The target is a lipocalin-like protein from an unclassified Acidovorax, possibly one domain of a larger chain. The site is mostly a face of beta strands, with some adjoining loops.

Target sequence: MNRIAYSRWLLAVLCIAPCAQAATPDPALLGCWRATAIVLHTVDGQKLEDRSGRCTLQFKEEQLDSTCRTSHGLATTTYRYQVVRPQVYATTLAGSTVRAEMTTTTREYAYRIEGDQLHTATVAPAAAPAASAATPRTETDATKVPCP

Starting minibinder, 79 residues: MKIISFSLRRRDGRRARLRVYVEDGRAVRATVEVDGEVRTFFKASELREVLRDFVPDPDEPMEATHVKILRIDQLLPSL

Structure prediction before any mutation:
Amino acid sequence: MNRIAYSRWLLAVLCIAPCAQAATPDPALLGCWRATAIVLHTVDGQKLEDRSGRCTLQFKEEQLDSTCRTSHGLATTTYRYQVVRPQVYATTLAGSTVRAEMTTTTREYAYRIEGDQLHTATVAPAAAPAASAATPRTETDATKVPCP
Amino acid sequence: MKIISFSLRRRDGRRARLRVYVEDGRAVRATVEVDGEVRTFFKASELREVLRDFVPDPDEPMEATHVKILRIDQLLPSL
């Protein structure tokens, strides 16, 4: 009883699955980071640094909290954030001690993660004229820490 | 003498400029300018009272506000 059956193969299904990729957090960003250095380059050419380690960043899924211990207590600012392209996230102010008629300004940050080290830097607007007035720029180095 | 300048926002929305005058790494005086009117401070306790009305500037990067707060905290004890 031998049968060498012919098998017909027909397989040509064009699977065009438009997987709309919802904005998702980068898992490597999630958690808490203690800022070991924050550098502000002011528009008038000054360089202001903080290396005290008193600020912590917490990246949640769509919320970024920045908390600094000051001599007068905790200073906290809350942002909505979203990874908008590889190694770039965007933030919009979501909560603050400032007035409710807050700006809708969105800011972009380039970021790089190497092990437990995070580096971020503000990104200049791509369409900005080269001769426009300089905007303040910040750079942050941070180390991964347990969340409180 | 070095002057460290801070653009700040007051809670009522007005812009302010804090200037800290530094000599030999120590703050020797500060001025706060709002709408062209300048106040001079020689004591940290008086300046801190005025600075309680300051808030993060939503038009600046998040870290700019935090660096300013922490830098001011570093300078004021010597005033």

The binder lays its second helix, and the loop leading into it, across target residues that include the aliphatic Ile38, Leu40 and Leu48 and the more polar Arg107, Tyr109 and Thr138. All structures and outcomes here are computed, and none has been measured. Each trial edits the reference, meaning the best binder so far, and is compared with it.

## Trial 1: V55Y

Binder Val55 lies in a loop and has no steady contact with the target. Tyrosine here is predicted to be severely damaging, and the model cannot place the binder reliably. The bulky ring may disturb the loop, though no contacts are available to show this.

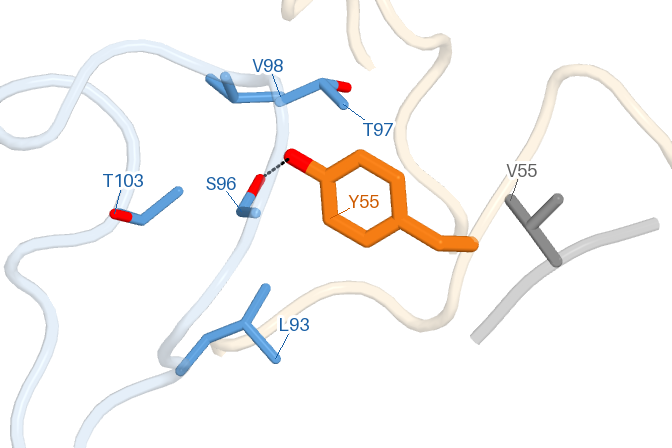
V55Y near target Leu93, Val98 and Thr103, with the old side chain gray, the new one orange and target residues blue. In every panel, a dashed line is a polar contact in that particular model; the text counts only contacts that most of the models share.

## Trial 2: P58N and A64Q

Loop residue Pro58 rests against target Met102 and Thr103, and Ala64, in the second helix, against target Leu40. The predicted effect is strongly negative, with no dependable pose. A freer loop or a glutamine crowding the leucine could each be responsible.

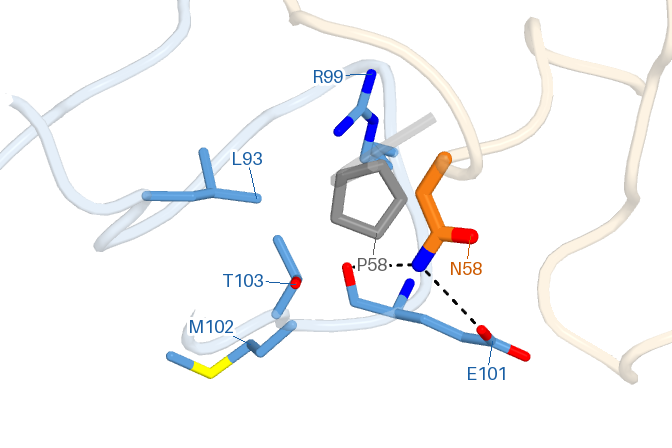
P58N with target Glu101, Met102 and Thr103.

## Trial 3: E60D and P61G

In the same loop, the backbone of Glu60 hydrogen-bonds to target Arg107, while Pro61 nestles among target Arg107, Thr122, Pro136 and Thr138. The pair underperforms in silico. Asp60 only grazes Arg107, and Gly61 makes faint contacts. Lost packing and added flexibility probably outweigh a new backbone hydrogen bond from binder Met62 to target Tyr79.

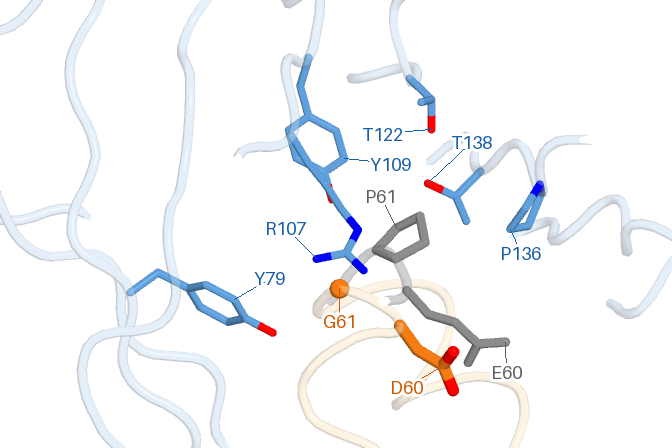
E60D and P61G with target Tyr79, Arg107, Tyr109 and Pro136.

## Trial 4: I4M and S5G

On the first strand, Ile4 brushes target Gln46 and Leu48, and Ser5 brushes target Asp44 and Gln46. These edits are predicted to be very harmful, leaving the binder's placement uncertain. So little contact is at stake that a weakened strand seems likelier, since glycine suits beta structure poorly.

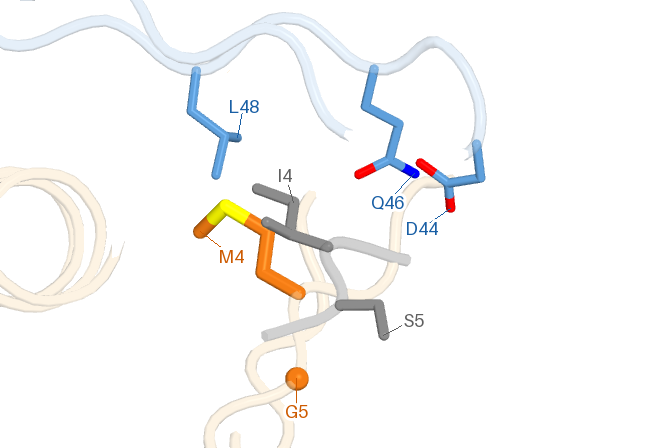
I4M and S5G with target Asp44, Gln46 and Leu48.

## Trial 5: P61N

Pro61 changes alone this time, giving up its seat among target Arg107, Thr122, Pro136 and Thr138. The edit is predicted to be damaging. Asn61 hydrogen-bonds to target Tyr109 and Thr138, but binder Glu63 loses its packing against Tyr109. The asparagine may compete for partners that Glu63 already serves, while lacking proline's stiffness.

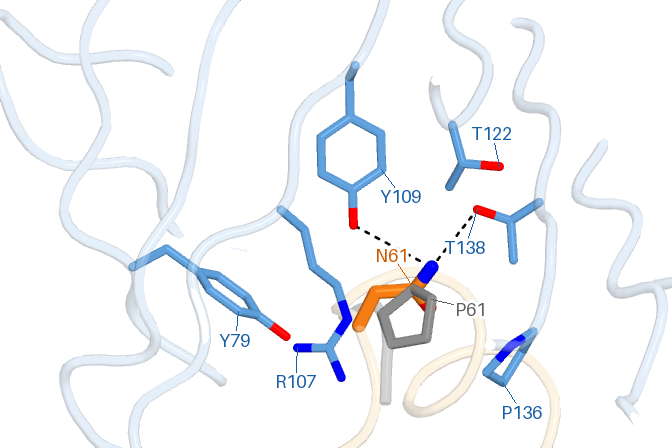
P61N with target Arg107, Tyr109, Thr122 and Thr138.

## Trial 6: P58R

Arginine replaces the loop proline that lies against target Met102 and Thr103. It is predicted to be tolerated, with little change either way, so the reference stays. Arg58 forms a salt bridge with target Glu101, while binder Arg48 loses its hydrogen bond to target His72 and binder Val67 leaves target Leu40. The gain and losses appear to cancel.

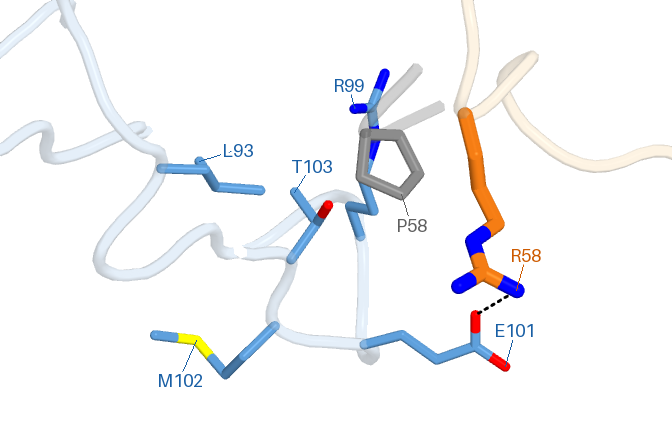
P58R with target Glu101, Met102 and Thr103.

## Trial 7: L70K

Leu70, in the second helix, leans on target Asp50. With lysine, the predicted effect is negative. Lys70 does form a salt bridge with Asp50, but the pose shifts, and despite some new contacts, binder Glu60 loses its backbone bond to target Arg107. An attractive charge pair may not repay the rearrangement that comes with it.

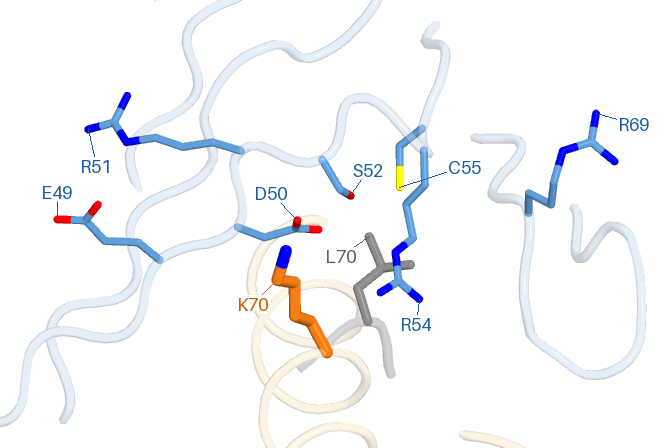
L70K with target Glu49, Asp50 and Arg54.

## Trial 8: P61G and L70S

Two side chains shrink: Pro61, beside target Arg107 and Thr122, and Leu70, beside target Asp50. The variant underperforms the reference in silico. Ser70 still meets Asp50, but Gly61 hardly reaches the target, and binder Glu60 and Asp73 lose backbone-mediated bonds to target Arg107 and Ser71. This resembles the earlier Gly61 variant, although serine may contribute too.

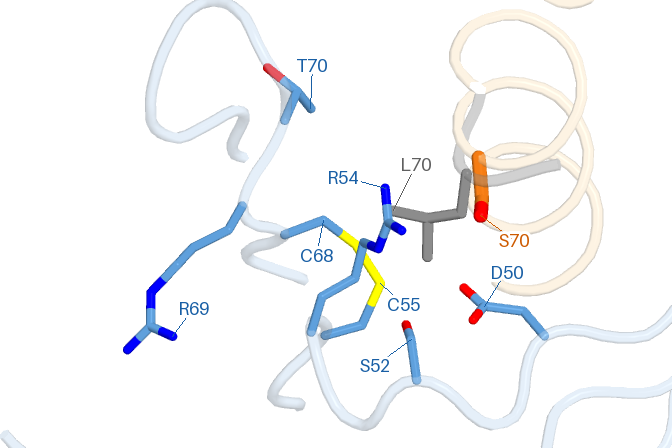
L70S with target Asp50, Arg54 and Thr70.

## Trial 9: D12E

Asp12 sits in a binder loop with no lasting target contact, and glutamate lengthens it by one carbon. The edit is predicted to be advantageous, and D12E joins the reference. Glu12 makes no steady contact either. Elsewhere, binder Leu70 gains target Thr70 while several contacts disappear, including binder Arg48's bond to target His72. The contacts do not explain the improvement.

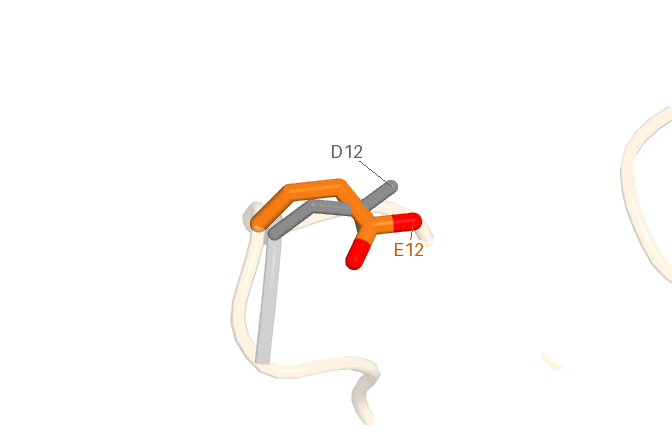
D12E, with no target residue close enough to draw.

## Trial 10: D59E

The same substitution now falls on loop residue Asp59, which lightly touches target Arg107 and Pro136. Here it is predicted to be highly damaging, and no reliable pose emerges. Because the charge is unchanged, the short aspartate may matter for shaping the loop just before the helix.

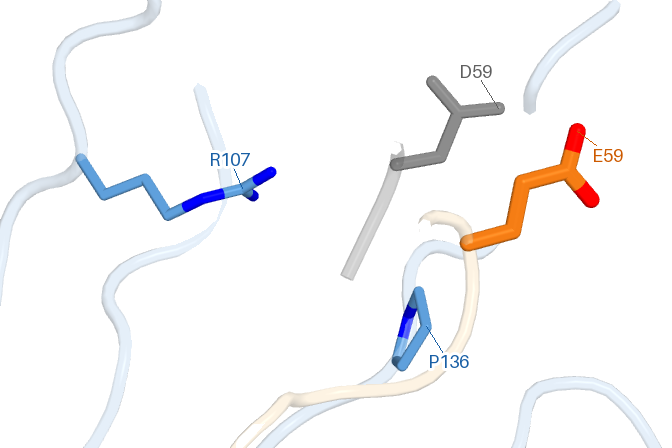
D59E with target Arg107 and Pro136.

## Trial 11: P56I and L70I

Loop residue Pro56 lies against target Val98 and Arg99, and helical Leu70 against target Asp50 and Thr70. The double edit underperforms badly in silico, without a trustworthy placement. Isoleucine lacks proline's backbone constraint and suits helices less well than leucine, so either edit could be the cause.

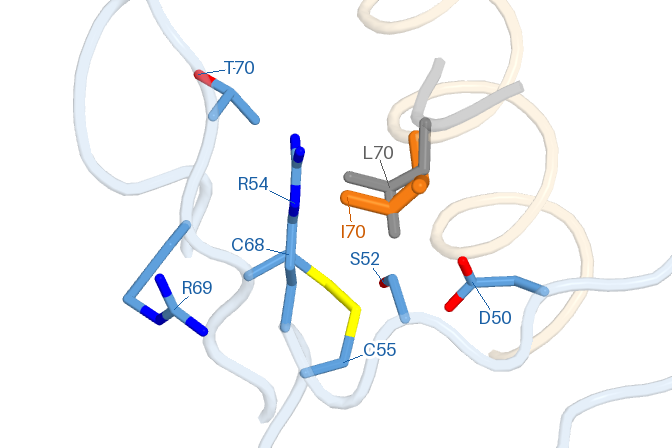
L70I with target Asp50, Arg54 and Thr70.

## Trial 12: Y21F and E46A

Neither Tyr21, on the binder's second strand, nor Glu46, in its first helix, holds a steady target contact. Together the edits are predicted to be harmless but bring no gain, and they are not kept. Phe21 and Ala46 also stay clear of the target, which fits the unchanged result.

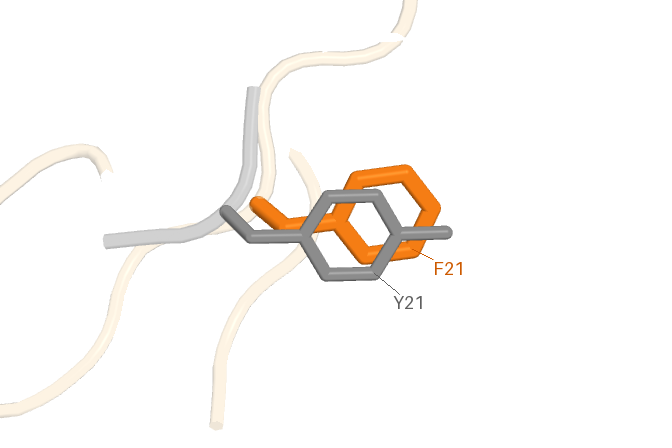
Y21F, with no target residue within drawing range.

## Trial 13: F6L and D59P

Phe6, on the first strand, sits against target Leu48, while loop residue Asp59 skims target Arg107 and Pro136. The predicted effect is sharply negative, and the pose becomes uncertain. Leucine offers less surface than the ring, and proline may distort a position already sensitive to glutamate. Their shares cannot be separated.

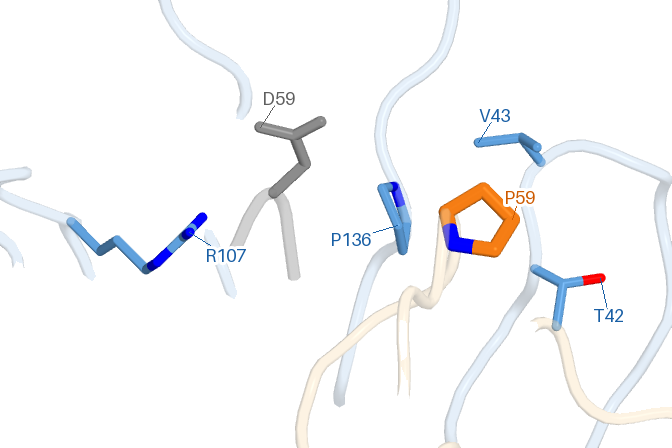
D59P with target Arg107 and Pro136.

## Trial 14: H66E and Q74I

In the second helix, His66 contacts target Cys68 and hydrogen-bonds to target Thr77, whereas Gln74 has no steady partner. The combination is predicted to be very harmful, yielding no credible pose. Burying a carboxylate near the cysteine could be costly, though Ile74 cannot be excluded.

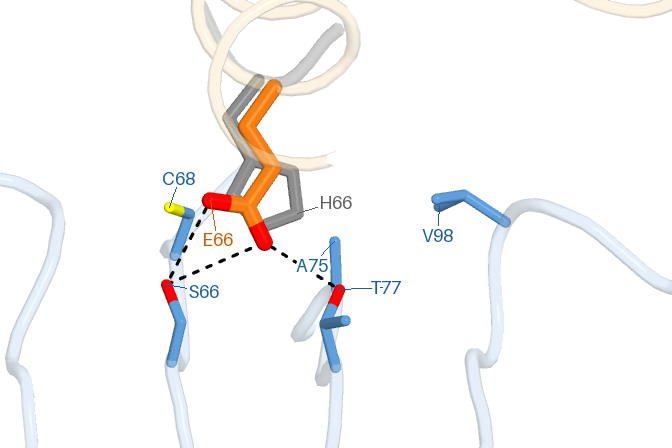
H66E with target Cys68, Ala75, Thr77 and Val98.

## Trial 15: S5Q and P61F

Ser5, on the first strand, grazes target Gln46 and Leu48, and loop residue Pro61 rests on target Arg107 and Thr122. This variant underperforms by a wide margin in silico, and its placement is unresolved. Phenylalanine may be too large for proline's niche, but Gln5 could share the blame.

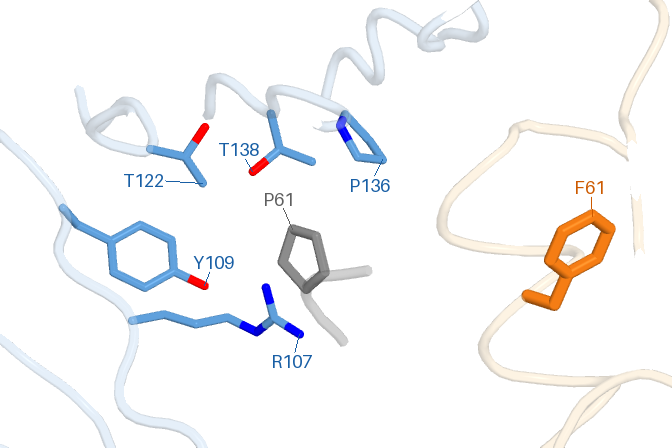
P61F with target Arg107, Tyr109 and Thr122.

## Trial 16: P58W and E63V

In the reference, Pro58's backbone hydrogen-bonds to target Arg107. Helical Glu63 lies against target Ile38 and hydrogen-bonds to target Tyr109 and Thr138. Replacing both is predicted to be severely damaging, with no settled pose. Valine cannot make those side-chain bonds, a plausible cause, although tryptophan's bulk may also interfere.

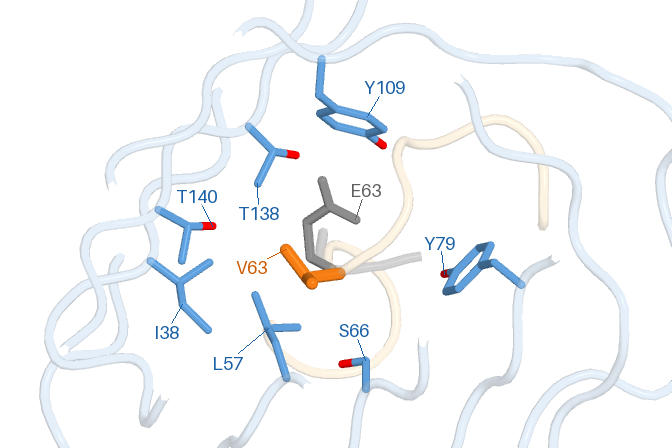
E63V with target Ile38, Tyr109 and Thr138.

## Trial 17: Y21F

Tyr21, on the second strand and without a steady target contact, now loses its hydroxyl with no accompanying edit. The predicted effect is strongly negative. Phe21 still makes no steady contact, yet the pose shifts: binder Arg17 loses a salt bridge to target Asp44, and binder Pro56 leaves target Val98. Since Y21F was tolerated alongside E46A, either Ala46 compensates or the prediction is unstable here.

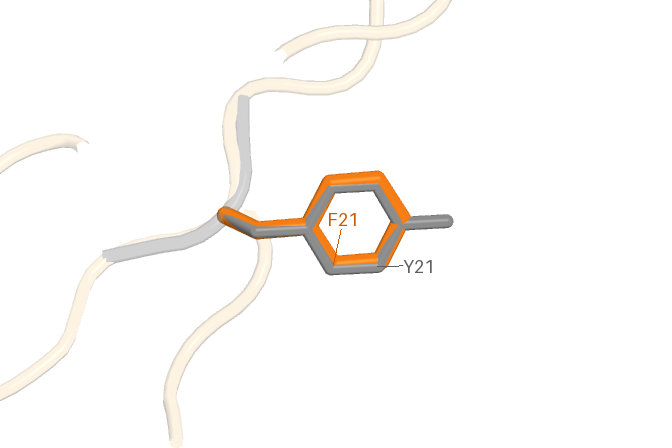
Y21F, with no target residue near enough to show.

## Trial 18: H66F and Q74R

The edits fall again on helical His66, which meets target Cys68 and Thr77, and on the unpartnered Gln74. This pair outperforms the reference in silico and is carried forward. Phe66 gives up the hydrogen bond but fits against target Cys68, Ala75 and Val98, and binder Asp73 gains packing against target Ser71. Arg74 has no steady contact. A nonpolar ring on a nonpolar patch is the likelier explanation, though neither edit is tested alone.

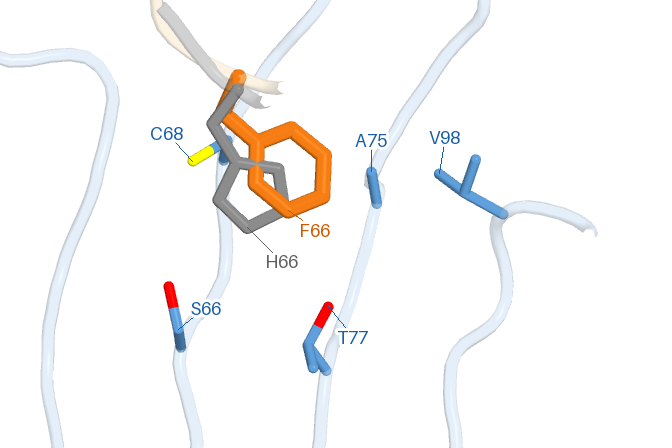
H66F with target Cys68, Ala75, Thr77 and Val98.

## Trial 19: I3K and R71V

Ile3, on the first strand, has no steady target contact, and Arg71, in the second helix, brushes target Leu48 and Glu49. The edits are predicted to be helpful, and both enter the reference. Lys3 just reaches target Gln46, and Val71 keeps a light touch on Glu49. Such faint contacts neither explain the gain nor assign it to one edit.

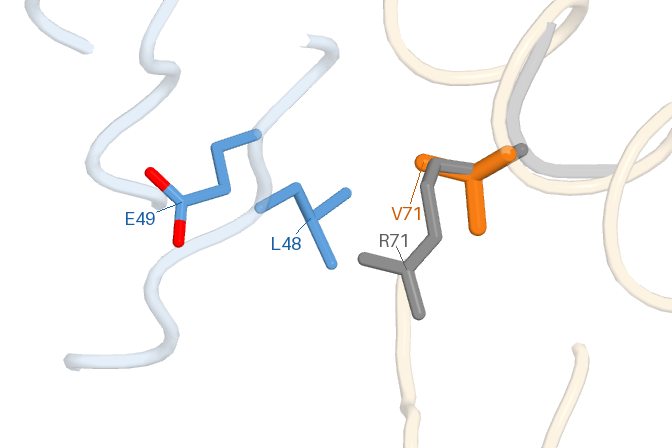
R71V with target Leu48 and Glu49.

## The overall best design

The best design carries I3K, D12E, H66F, R71V and Q74R. It outperforms the start by a large margin in silico, and its interface is predicted with confidence.

Final sequence: MKKISFSLRRREGRRARLRVYVEDGRAVRATVEVDGEVRTFFKASELREVLRDFVPDPDEPMEATFVKILVIDRLLPSL

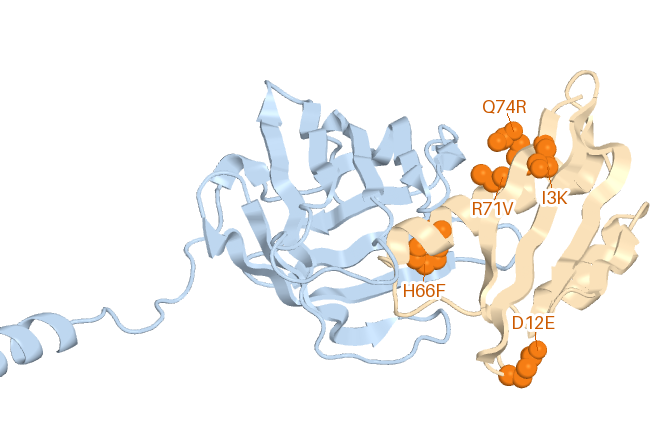
The final complex, with the target pale blue, the binder pale orange and side chains that differ from the start as orange spheres.

## What this target wants

The predictions favor a helix with nonpolar side chains against the strands: binder Ala64 at target Leu40, Val67 at target Ile38 and Leu48, and Leu70 at target Asp50, Arg54 and Thr70. Binder Phe6 also covers target Leu48, and an aromatic ring at binder position 66 appears to suit target Cys68, Ala75 and Val98.

Polar contacts complete the modelled interface. Binder Glu63 hydrogen-bonds to target Tyr109 and Thr138, and binder Asp73 to target Ser71, while binder Arg9 and Arg17 pair with target Glu101 and Asp44. Most of these positions are never edited alone, so their roles are inferred from structure.

The predictions also favor preserving the loop before the helix, with Asp59, a compact, rigid Pro61, and backbone bonds to target Arg107. Position 58 is more forgiving, at least of arginine. They argue against tyrosine at binder position 55, lysine at 70 and probably an acid at 66. A new hydrogen bond or salt bridge is not by itself a predicted gain, and positions with no target contact can still move the outcome in either direction.